User: A phenylalanine sits on a loop of my target, the small subunit of glycerol dehydratase reactivation factor from Fusobacteriaceae. How does this antibody Fv meet it and the surrounding surface?

Target: MDNRPNITLFCSDNIDREYINEILWGIEEEEIPYLLKIVPSKEVVKENYVSGTLEIGIGVLENGDALLTTRKYDKEYIQKANIFVEKNKLRDLGSNGARLVKGLPLR

Starting Fv: VH: QVQLVESGGGLVKPGGSLRLSCAASGFTFSDYFMTWIRQAPGQGLEWVSYIFRSGARTYYADSVKGRFTISRDNAKNSLFLQMNSLRVEDTAVYYCARTDTAGVMSVWGQGTTVTVSS VL: DIQMTQSPSSLSASVGDRVTITCRASQSIIDSLNWYQQKPGKAPKLLIYAANILESGVPSRFSGSGSGTDFTLTISSLQPEDFATYYCQQNLLFSQITFGQGTRLEIK

Predicted complex (target, then binder):
């Protein structure tokens, strides 16, 4: 059955890929496929990474803030971690994205 | 103690050039993004330029783009601002700052004064 | 570009007063908003980042609030050393780091 929501991750094109690896590894460890798009910084907005059928998303802003949210959440993010200064929180942010897909409690 | 010390300011005529330096100590310089901010006499703060930890990416305010070049030497714990084609409106105190998150200036130097006047 | 507008431009207050300074962004900056204090002849000092997180060593009488476009710096009980100019600054985009024009807080 292939109708389970994927995680969509939009990352600013001003961010080096290596800075988001811990987020991606957190998702991968939960065995959830994700869709990664590298986009201009101004396109990293909630309306883009949780639009349409995209229920769960992560936006990585050019200032390094990684924002996890769902389409239905009424604020900008459920969880935030900065990729430059909060490296130890990035694995959990990715894992929690995948846990939202699975319907599991967040860590 | 974390410290940033700017130098290289002075009086210069319009069209001239100056090179500012910022010496860092008391922290691992290569772990931090760095920025230049300026303040004209009696005015507020204006962001000038921004550089990533490795020096691989740089950003400039529109008012200085094409005239100023930010650079760093991580082996020497030093930040630089090359200022070319200077204008009277570039007259300011120039601060270097350490950023913990991109664009959050956690530590500031004392500033160095640049005066552009005929 | 994201414009930051502070209110008021200046204000007079007495030691012990509760002081509120506001900062409005021309578009949402989420919580990418920082506050700085600058005393005459000195470099600015970071007080608050990410809208409401107090920088280490900053007295607890300082607090920040807000998200989106409207932000507030509050000093709960003004002290003699708090007379300074205060700046808000957004860091949502590198190419558009901008400061408010400043709010000068004077002794009455």
């Amino acid at each position: 059955m292939d109708n389970r929501p994927n995680i969509t991750l939009f990352c600013s094109d001003n961010i080096d890929r290596e800075y988001i690896n811990e987020i991606l590894w957190g998702i991968e460890e939960e065995e959830i496929p994700y869709l990664l798009k590298i986009v201009p910084s101004k396109e990293v907005v909630k309306e883009n990474y949780v639009s349409g059928t995209l229920e769960i998303g992560i936006g990585v802003l050019e200032n390094g803030d990684a924002l996890l949210t769902t389409r239905k959440y009424d604020k900008e993010y459920i969880q935030k971690a900065n990729i430059f200064v909060e490296k130890n929180k990035l694995r959990d942010l990715g894992s929690n994205g995948a846990r939202l897909v699975k319907g599991l409690p967040l860590r | 103690q974390v410290q940033l010390v700017e130098s290289g300011g002075g009086l210069v005529k319009p069209g001239g050039s100056l090179r500012l330096s910022c010496a860092a100590s008391g922290f691992t310089f290569s772990d931090y993004f760095m920025t230049w901010i300026r303040q004209a006499p009696g005015q507020g703060l204006e962001w000038v330029s921004y550089i990533f930890r490795s020096g691989a990416r740089t950003y400039y305010a529109d008012s200085v783009k094409g005239r100023f070049t930010i650079s760093r030497d991580n082996a020497k714990n030093s930040l630089f601002l090359q200022m070319n084609s200077l204008r009277v409106e570039d007259t300011a105190v120039y601060y270097c700052a350490r950023t913990d998150t991109a664009g959050v200036m956690s530590v500031w130097g004392q500033g160095t004064t640049v005066t552009v006047s005929s | 570009d994201i414009q930051m507008t502070q209110s008021p431009s200046s204000l007079s207050a007495s030691v012990g007063d509760r002081v509120t300074i506001t900062c409005r962004a021309s578009q949402s900056i989420i919580d990418s908003l920082n506050w700085y204090q600058q005393k005459p002849g000195k470099a600015p000092k970071l007080l608050i980042y990410a809208a409401n997180i107090l920088e280490s060593g900053v007295p607890s009488r300082f607090s920040g609030s807000g998200s989106g476009t409207d932000f507030t710096l509050t000093i709960s009980s003004l002290q003699p050393e708090d007379f300074a100019t205060y700046y808000c600054q957004q860091n949502l985009l590198f190419s558009q780091i901008t400061f408010g024009q400043g709010t000068r807080l004077e002794i009455k």

Advisor: That residue, target F84, lies against heavy F33 and R53, while heavy R57 and Y59 hydrogen-bond to target N14. Light CDR1 meets target E76, Y77 and K80, and light CDR3 holds target E62 and N63. Numbering is sequential along each chain. However plausible, all the structures and binding effects here are computed, not measured.

User: What does heavy T101G do?

Advisor: Predicted affinity rises. The threonine in heavy CDR3 has no stable contact, whereas glycine brushes target N82 and V85. Removing a branched side chain may let the loop settle closer. This design becomes the template, the best so far, on which further replacements are made.

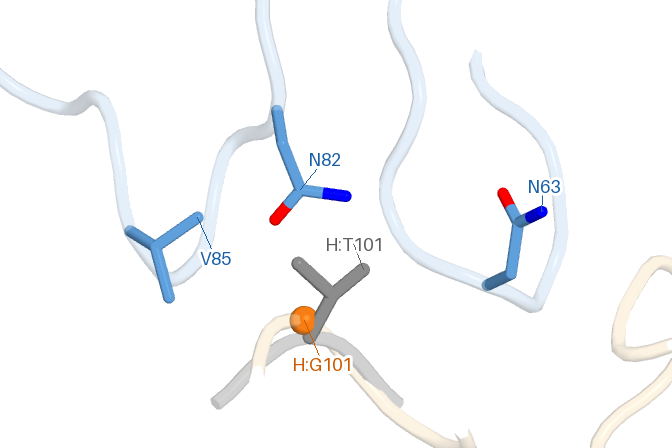
Heavy T101G, with the old side chain in gray, the new residue in orange and target N63, N82 and V85 in blue. Each close-up shows one of several predicted models, with close polar atoms joined by dashes; the text follows the consensus of the predictions, so the two can differ.

User: What about light N91D/S95A?

Advisor: The pair is predicted to weaken binding greatly. In the template, the backbone of light N91 hydrogen-bonds to target N63, and light S95 grazes target E62. The new design cannot be placed reliably, so repulsion between the added aspartate and that acidic loop is only a possibility.

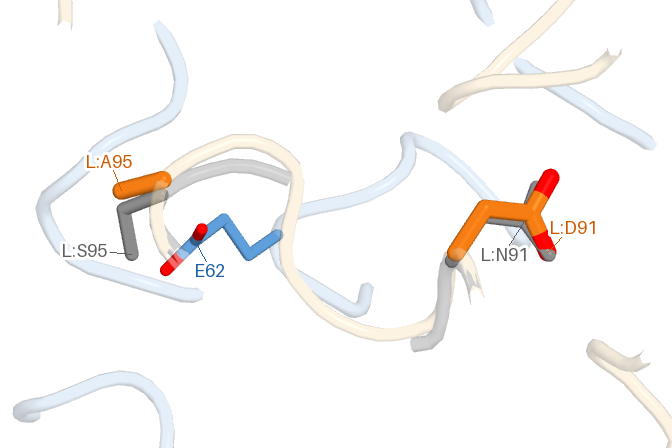
Light N91D/S95A, superimposed on the template's pose, beside target E62.

User: And heavy Y59T with light D31Y?

Advisor: Predicted affinity falls sharply. Heavy Y59 only skims target N14 in the template, but light D31 hydrogen-bonds to target Y77 and forms a salt bridge with target K80, despite the nearby negative charge of target D65. Losing that bridge is a plausible cause, though no dependable pose emerges to check it.

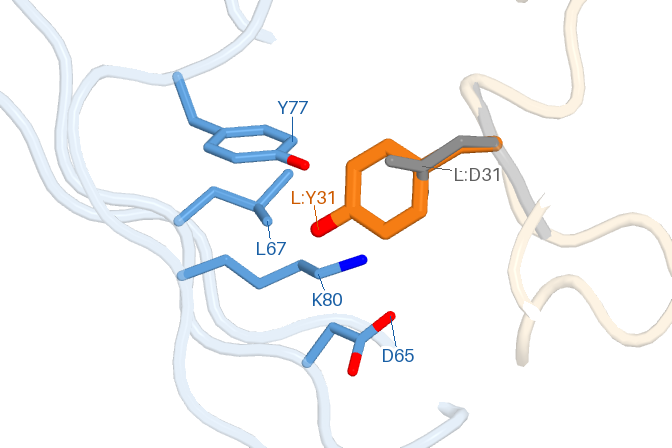
Light D31Y, overlaid on the template's pose, among target D65, L67, Y77 and K80.

User: How does light E55Q/F94I fare?

Advisor: The modelled interaction gets much stronger. Like the phenylalanine, light I94 rests against target E62 and N63 and bonds to E62 through its backbone, while neighboring light L93 loses its packing on E62. Light position 55 makes no lasting contact either way. The smaller isoleucine may fit the loop better, but the contacts do not explain the gain or assign it to either replacement. Both enter the template.

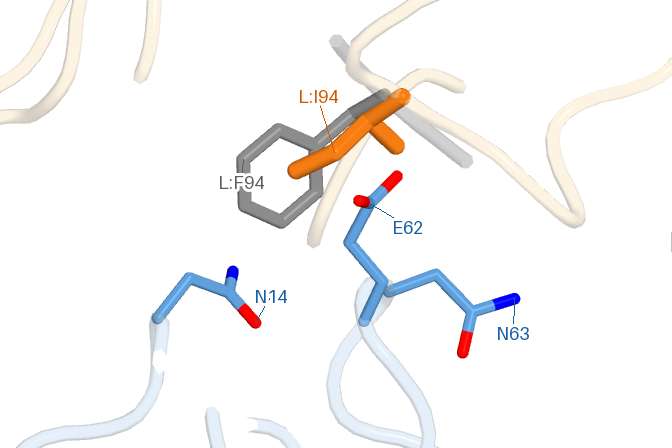
Light F94I with target N14, E62 and N63.

User: What happens with heavy Y59F and light S95D?

Advisor: Predicted affinity is lower. In this template, light S95 hydrogen-bonds to target E62 through both backbone and side chain. Aspartate loses those bonds and puts one carboxylate near another, which probably accounts for the decline. Heavy position 59 stays in marginal contact with target N14.

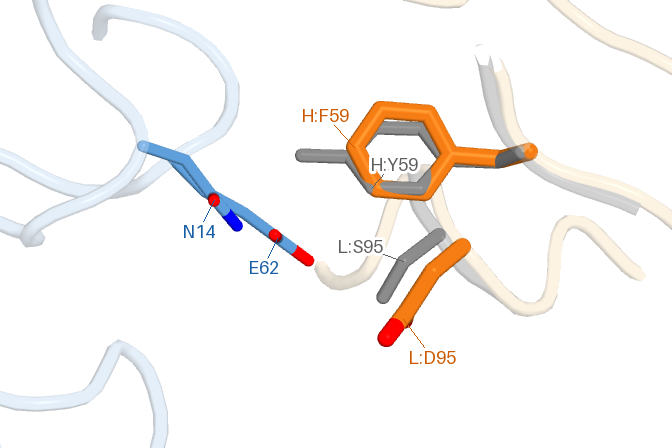
Light S95D and heavy Y59F near target E62 and N14.

User: Suppose the design has heavy R53S and light D31T.

Advisor: That is predicted to impair binding. Serine gives up heavy R53's hydrogen bond to the target F84 backbone, although it also removes a positive charge near target K87. Light T31 hardly reaches target Y77 and K80, losing the aspartate's hydrogen bond and salt bridge. Either replacement could be responsible.

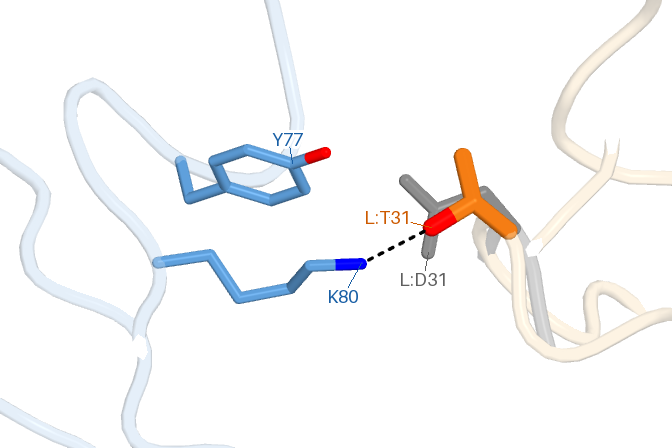
Light D31T facing target Y77 and K80.

User: What does light I30T do alone?

Advisor: Predicted affinity falls steeply. Isoleucine lies against target E76 and Y77, whereas threonine retains only E76. Both branch at the beta carbon, but threonine is shorter and more polar, suggesting that this spot needs enough hydrocarbon to cover the neighboring target surface.

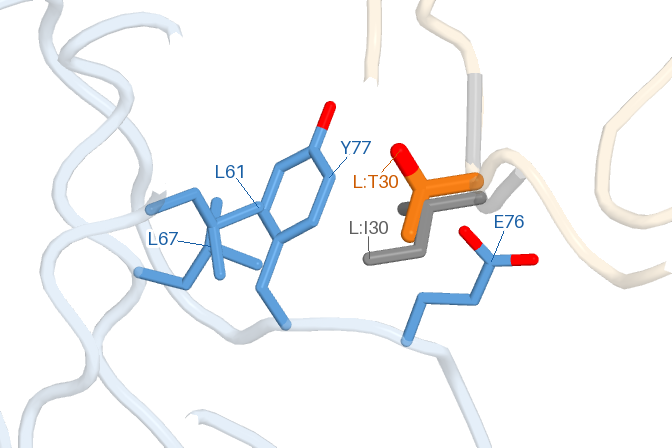
Light I30T amid target L61, L67, E76 and Y77.

User: And light D31W/Q96D?

Advisor: The modelled interaction gets far weaker, and the resulting pose is uncertain. Light Q96 has no steady contact to lose, while light D31 holds target Y77 and K80. A bulky, neutral tryptophan cannot preserve the salt bridge, although the new charge at light position 96 may also matter.

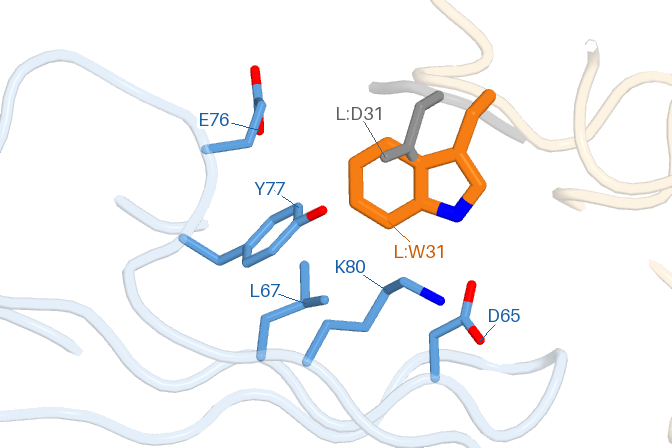
Light D31W with target D65, L67, E76, Y77 and K80.

User: How about heavy F33Y with light I30D?

Advisor: Predicted affinity is much lower. The template sets heavy F33 against target F84 and light I30 against target E76 and Y77, but the new contacts cannot be trusted. An aspartate would remove hydrophobic surface and bring negative charge toward E76, a reading consistent with light I30T.

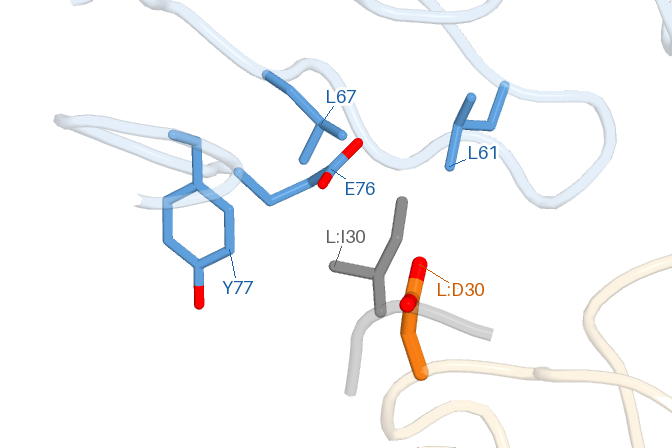
Light I30D beside target L61, L67, E76 and Y77.

User: What comes of heavy R53H?

Advisor: Predicted affinity is essentially unchanged. Arginine bonds to the target F84 backbone but sits near the like-charged target K87. Histidine instead leans on target Y19 and hydrogen-bonds to it. The exchange appears about even, and the template keeps arginine.

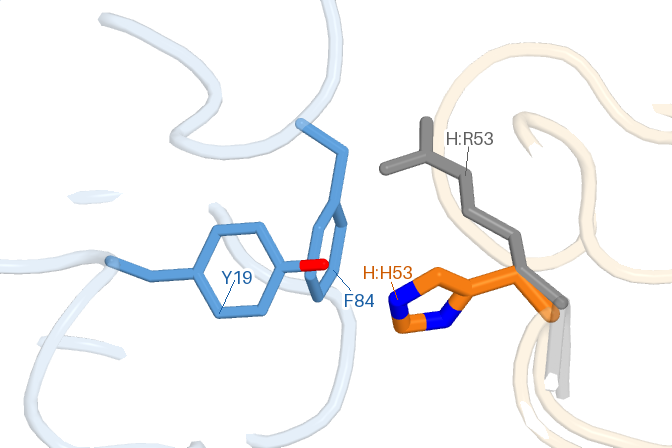
Heavy R53H with target Y19 and F84.

User: And heavy F33Y/Y59I?

Advisor: Together they are predicted to weaken binding. Heavy Y33 still meets target F84, heavy I59 loses the faint touch on target N14, and heavy R57 gains a hydrogen bond to N14. The added hydroxyl at heavy position 33 may be costly to bury, but these contacts offer no clear cause.

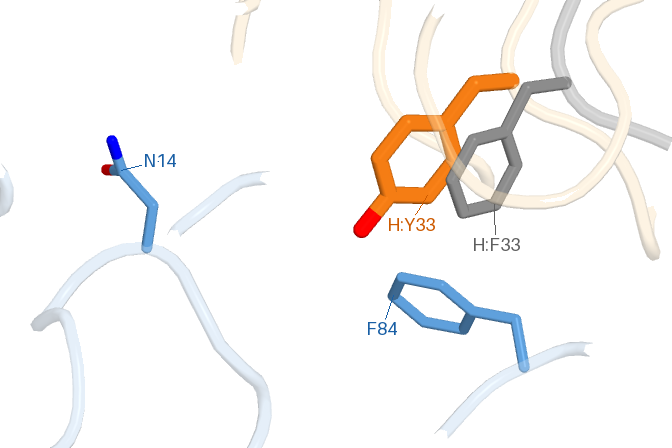
Heavy F33Y near target N14 and F84.

User: What about heavy R53H/Y59V?

Advisor: This design is predicted to improve binding. Histidine trades the bond to target F84 for packing against target Y19, and valine leaves target N14 untouched. Heavy F52 now packs against target F84, while heavy R57 loses its packing on target N14, as does heavy A102 on target N63 and F84. Since histidine alone makes little difference, valine appears to help in its company, perhaps by letting heavy CDR2 shift. The template takes both replacements.

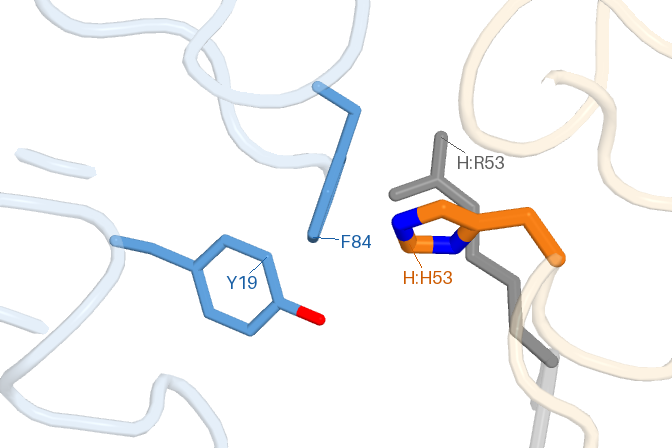
Heavy R53H alongside target Y19 and F84.

User: How does light L92S/I94N compare?

Advisor: Predicted affinity falls a long way. Light L92 skirts target L61, E62 and N63, and light I94 nestles against the latter two. Making both polar plausibly strips hydrophobic cover from this stretch, but the design has no reliable placement to confirm that.

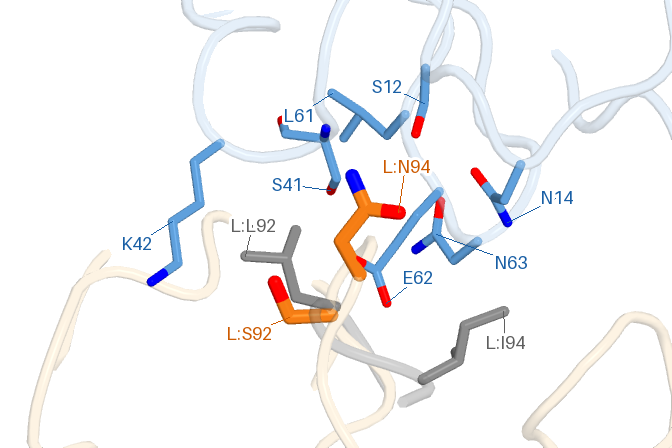
Light L92S/I94N, superimposed on the template's pose, with target residues including L61, E62 and N63.

User: What does heavy A102T do?

Advisor: The modelled interaction gets weaker. Alanine only grazes target N63, whereas threonine bonds to its backbone and presses on target F84. Heavy R57 also gains packing and a hydrogen bond at target N14. The added contacts leave the decline unexplained, though a branched residue might strain heavy CDR3.

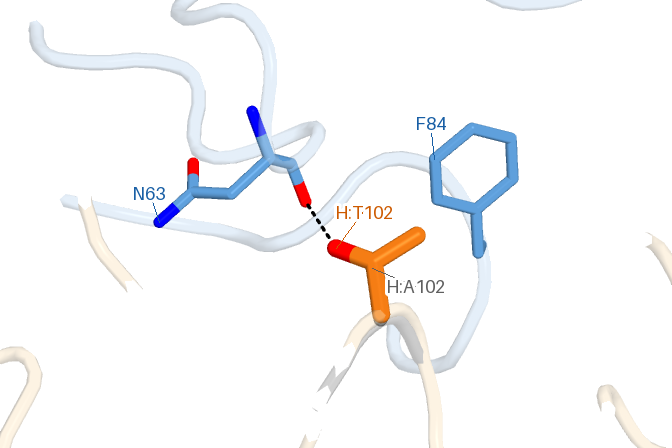
Heavy A102T with target N63 and F84.

User: And light D31Y/A50Q?

Advisor: The pair is predicted to impair binding severely. Light Y31 keeps the packing on target Y77 but loses the hydrogen bond and the salt bridge to target K80. Light Q50 bonds to both and packs along K80, which alanine scarcely reaches, and heavy R57 gains contacts with target N14. Neutral bonds seem a poor substitute for the charge pair, though added bulk could contribute.

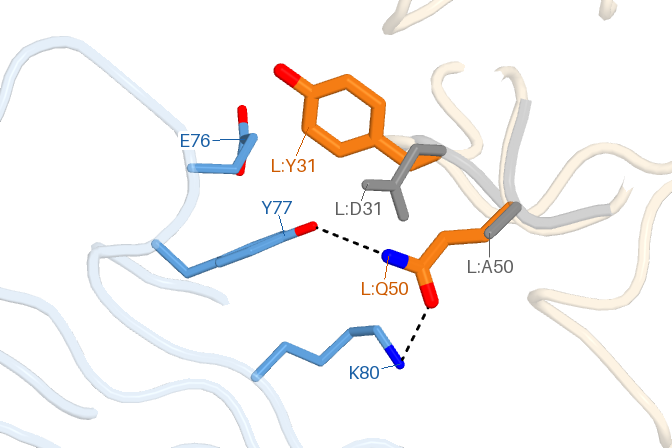
Light D31Y/A50Q facing target E76, Y77 and K80.

User: What happens with heavy F33R and light N91T?

Advisor: Predicted affinity is far lower. Heavy R33 bonds to the backbones of target N14 and E62 instead of covering target F84, and heavy F52 loses F84 too. Light T91 preserves the backbone bond to target N63, and light S95 gains a bond to target E62. The lost aromatic packing is the likeliest cause, though neither replacement is tested alone.

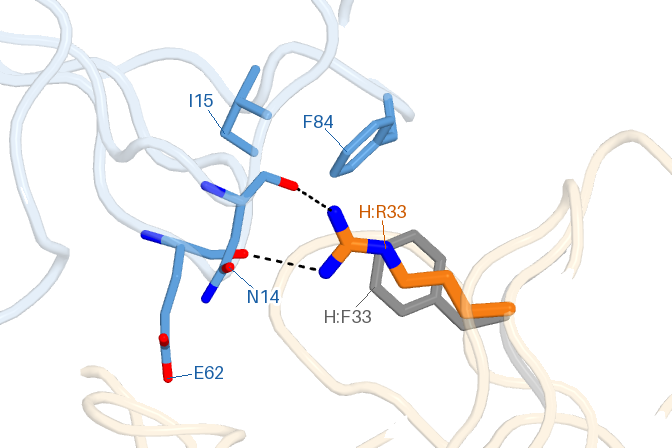
Heavy F33R, with the template laid onto the new pose, among target N14, I15, E62 and F84.

User: How about light D31N/L92Y?

Advisor: Predicted affinity falls. Light N31 hydrogen-bonds to target Y77 and K80 but forms no salt bridge, while light Y92 turns a glancing contact with target L61 into packing. Asparagine is close to aspartate in shape, which points toward the missing charge without excluding an effect of the tyrosine.

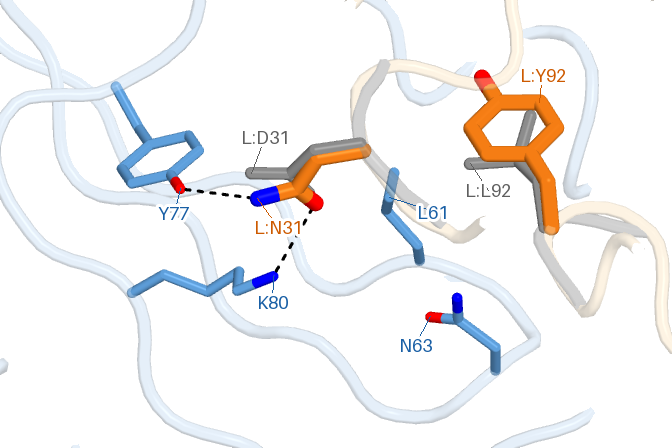
Light D31N/L92Y with target L61, N63, Y77 and K80.

User: And light N91D/L93E?

Advisor: The modelled interaction gets much weaker. Light N91's backbone bond to target N63 disappears, as does light L93's slight contact with target E62, and neither new residue finds a stable partner. Two added negative charges may push light CDR3 away from E62.

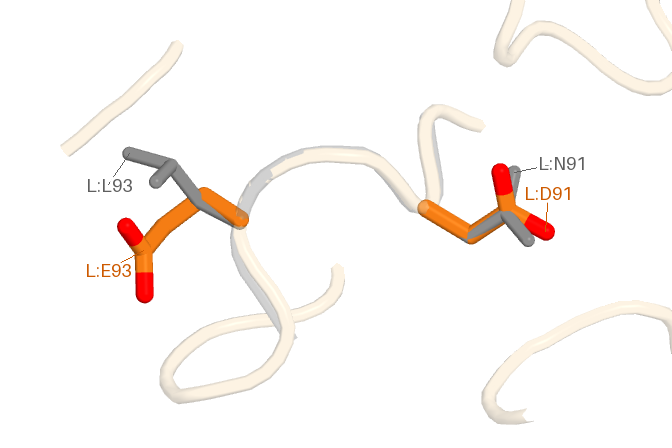
Light N91D/L93E, with the template laid onto the new pose and no target residue near enough to draw.

User: Which design is best overall?

Advisor: It is the template carrying heavy R53H/Y59V/T101G and light E55Q/F94I, whose predicted affinity is far higher than the starting Fv's and whose interface is modelled with confidence.

Its sequence: VH: QVQLVESGGGLVKPGGSLRLSCAASGFTFSDYFMTWIRQAPGQGLEWVSYIFHSGARTVYADSVKGRFTISRDNAKNSLFLQMNSLRVEDTAVYYCARTDGAGVMSVWGQGTTVTVSS VL: DIQMTQSPSSLSASVGDRVTITCRASQSIIDSLNWYQQKPGKAPKLLIYAANILQSGVPSRFSGSGSGTDFTLTISSLQPEDFATYYCQQNLLISQITFGQGTRLEIK

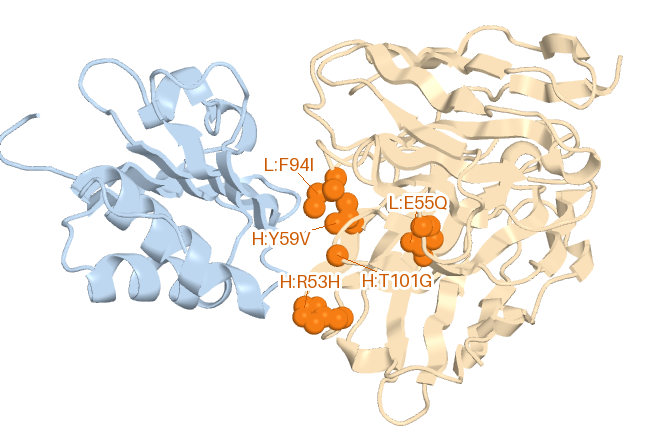
The whole final complex, with the target pale blue, the binder pale orange and the side chains that differ from the start as orange spheres.

User: What does this target want from a binder?

Advisor: The predictions favor phenylalanines at heavy 33 and 52 against target F84. Nearby, heavy H53 rests on target Y19 and is favored together with valine at heavy 59, while heavy R57 forms a salt bridge with target D16. Heavy CDR3 does best with small residues, glycine at 101 and alanine at 102.

On the light chain, they favor a hydrophobic isoleucine at 30 beside target E76, and an aspartate at 31 that engages target Y77 and K80. The target's E62 and N63 loop is held by a hydrogen bond from light S32, backbone bonds from light N91, I94 and S95, and the aliphatic side chain of I94.

Largely on the evidence of paired replacements, they disfavor new acidic residues in light CDR3, polar residues at light 92 and 94 together, loss of the charge at light 31, and tyrosine or arginine at heavy 33. Single replacements warn against threonine at light 30 and at heavy 102, where even added contacts come with lower predicted affinity.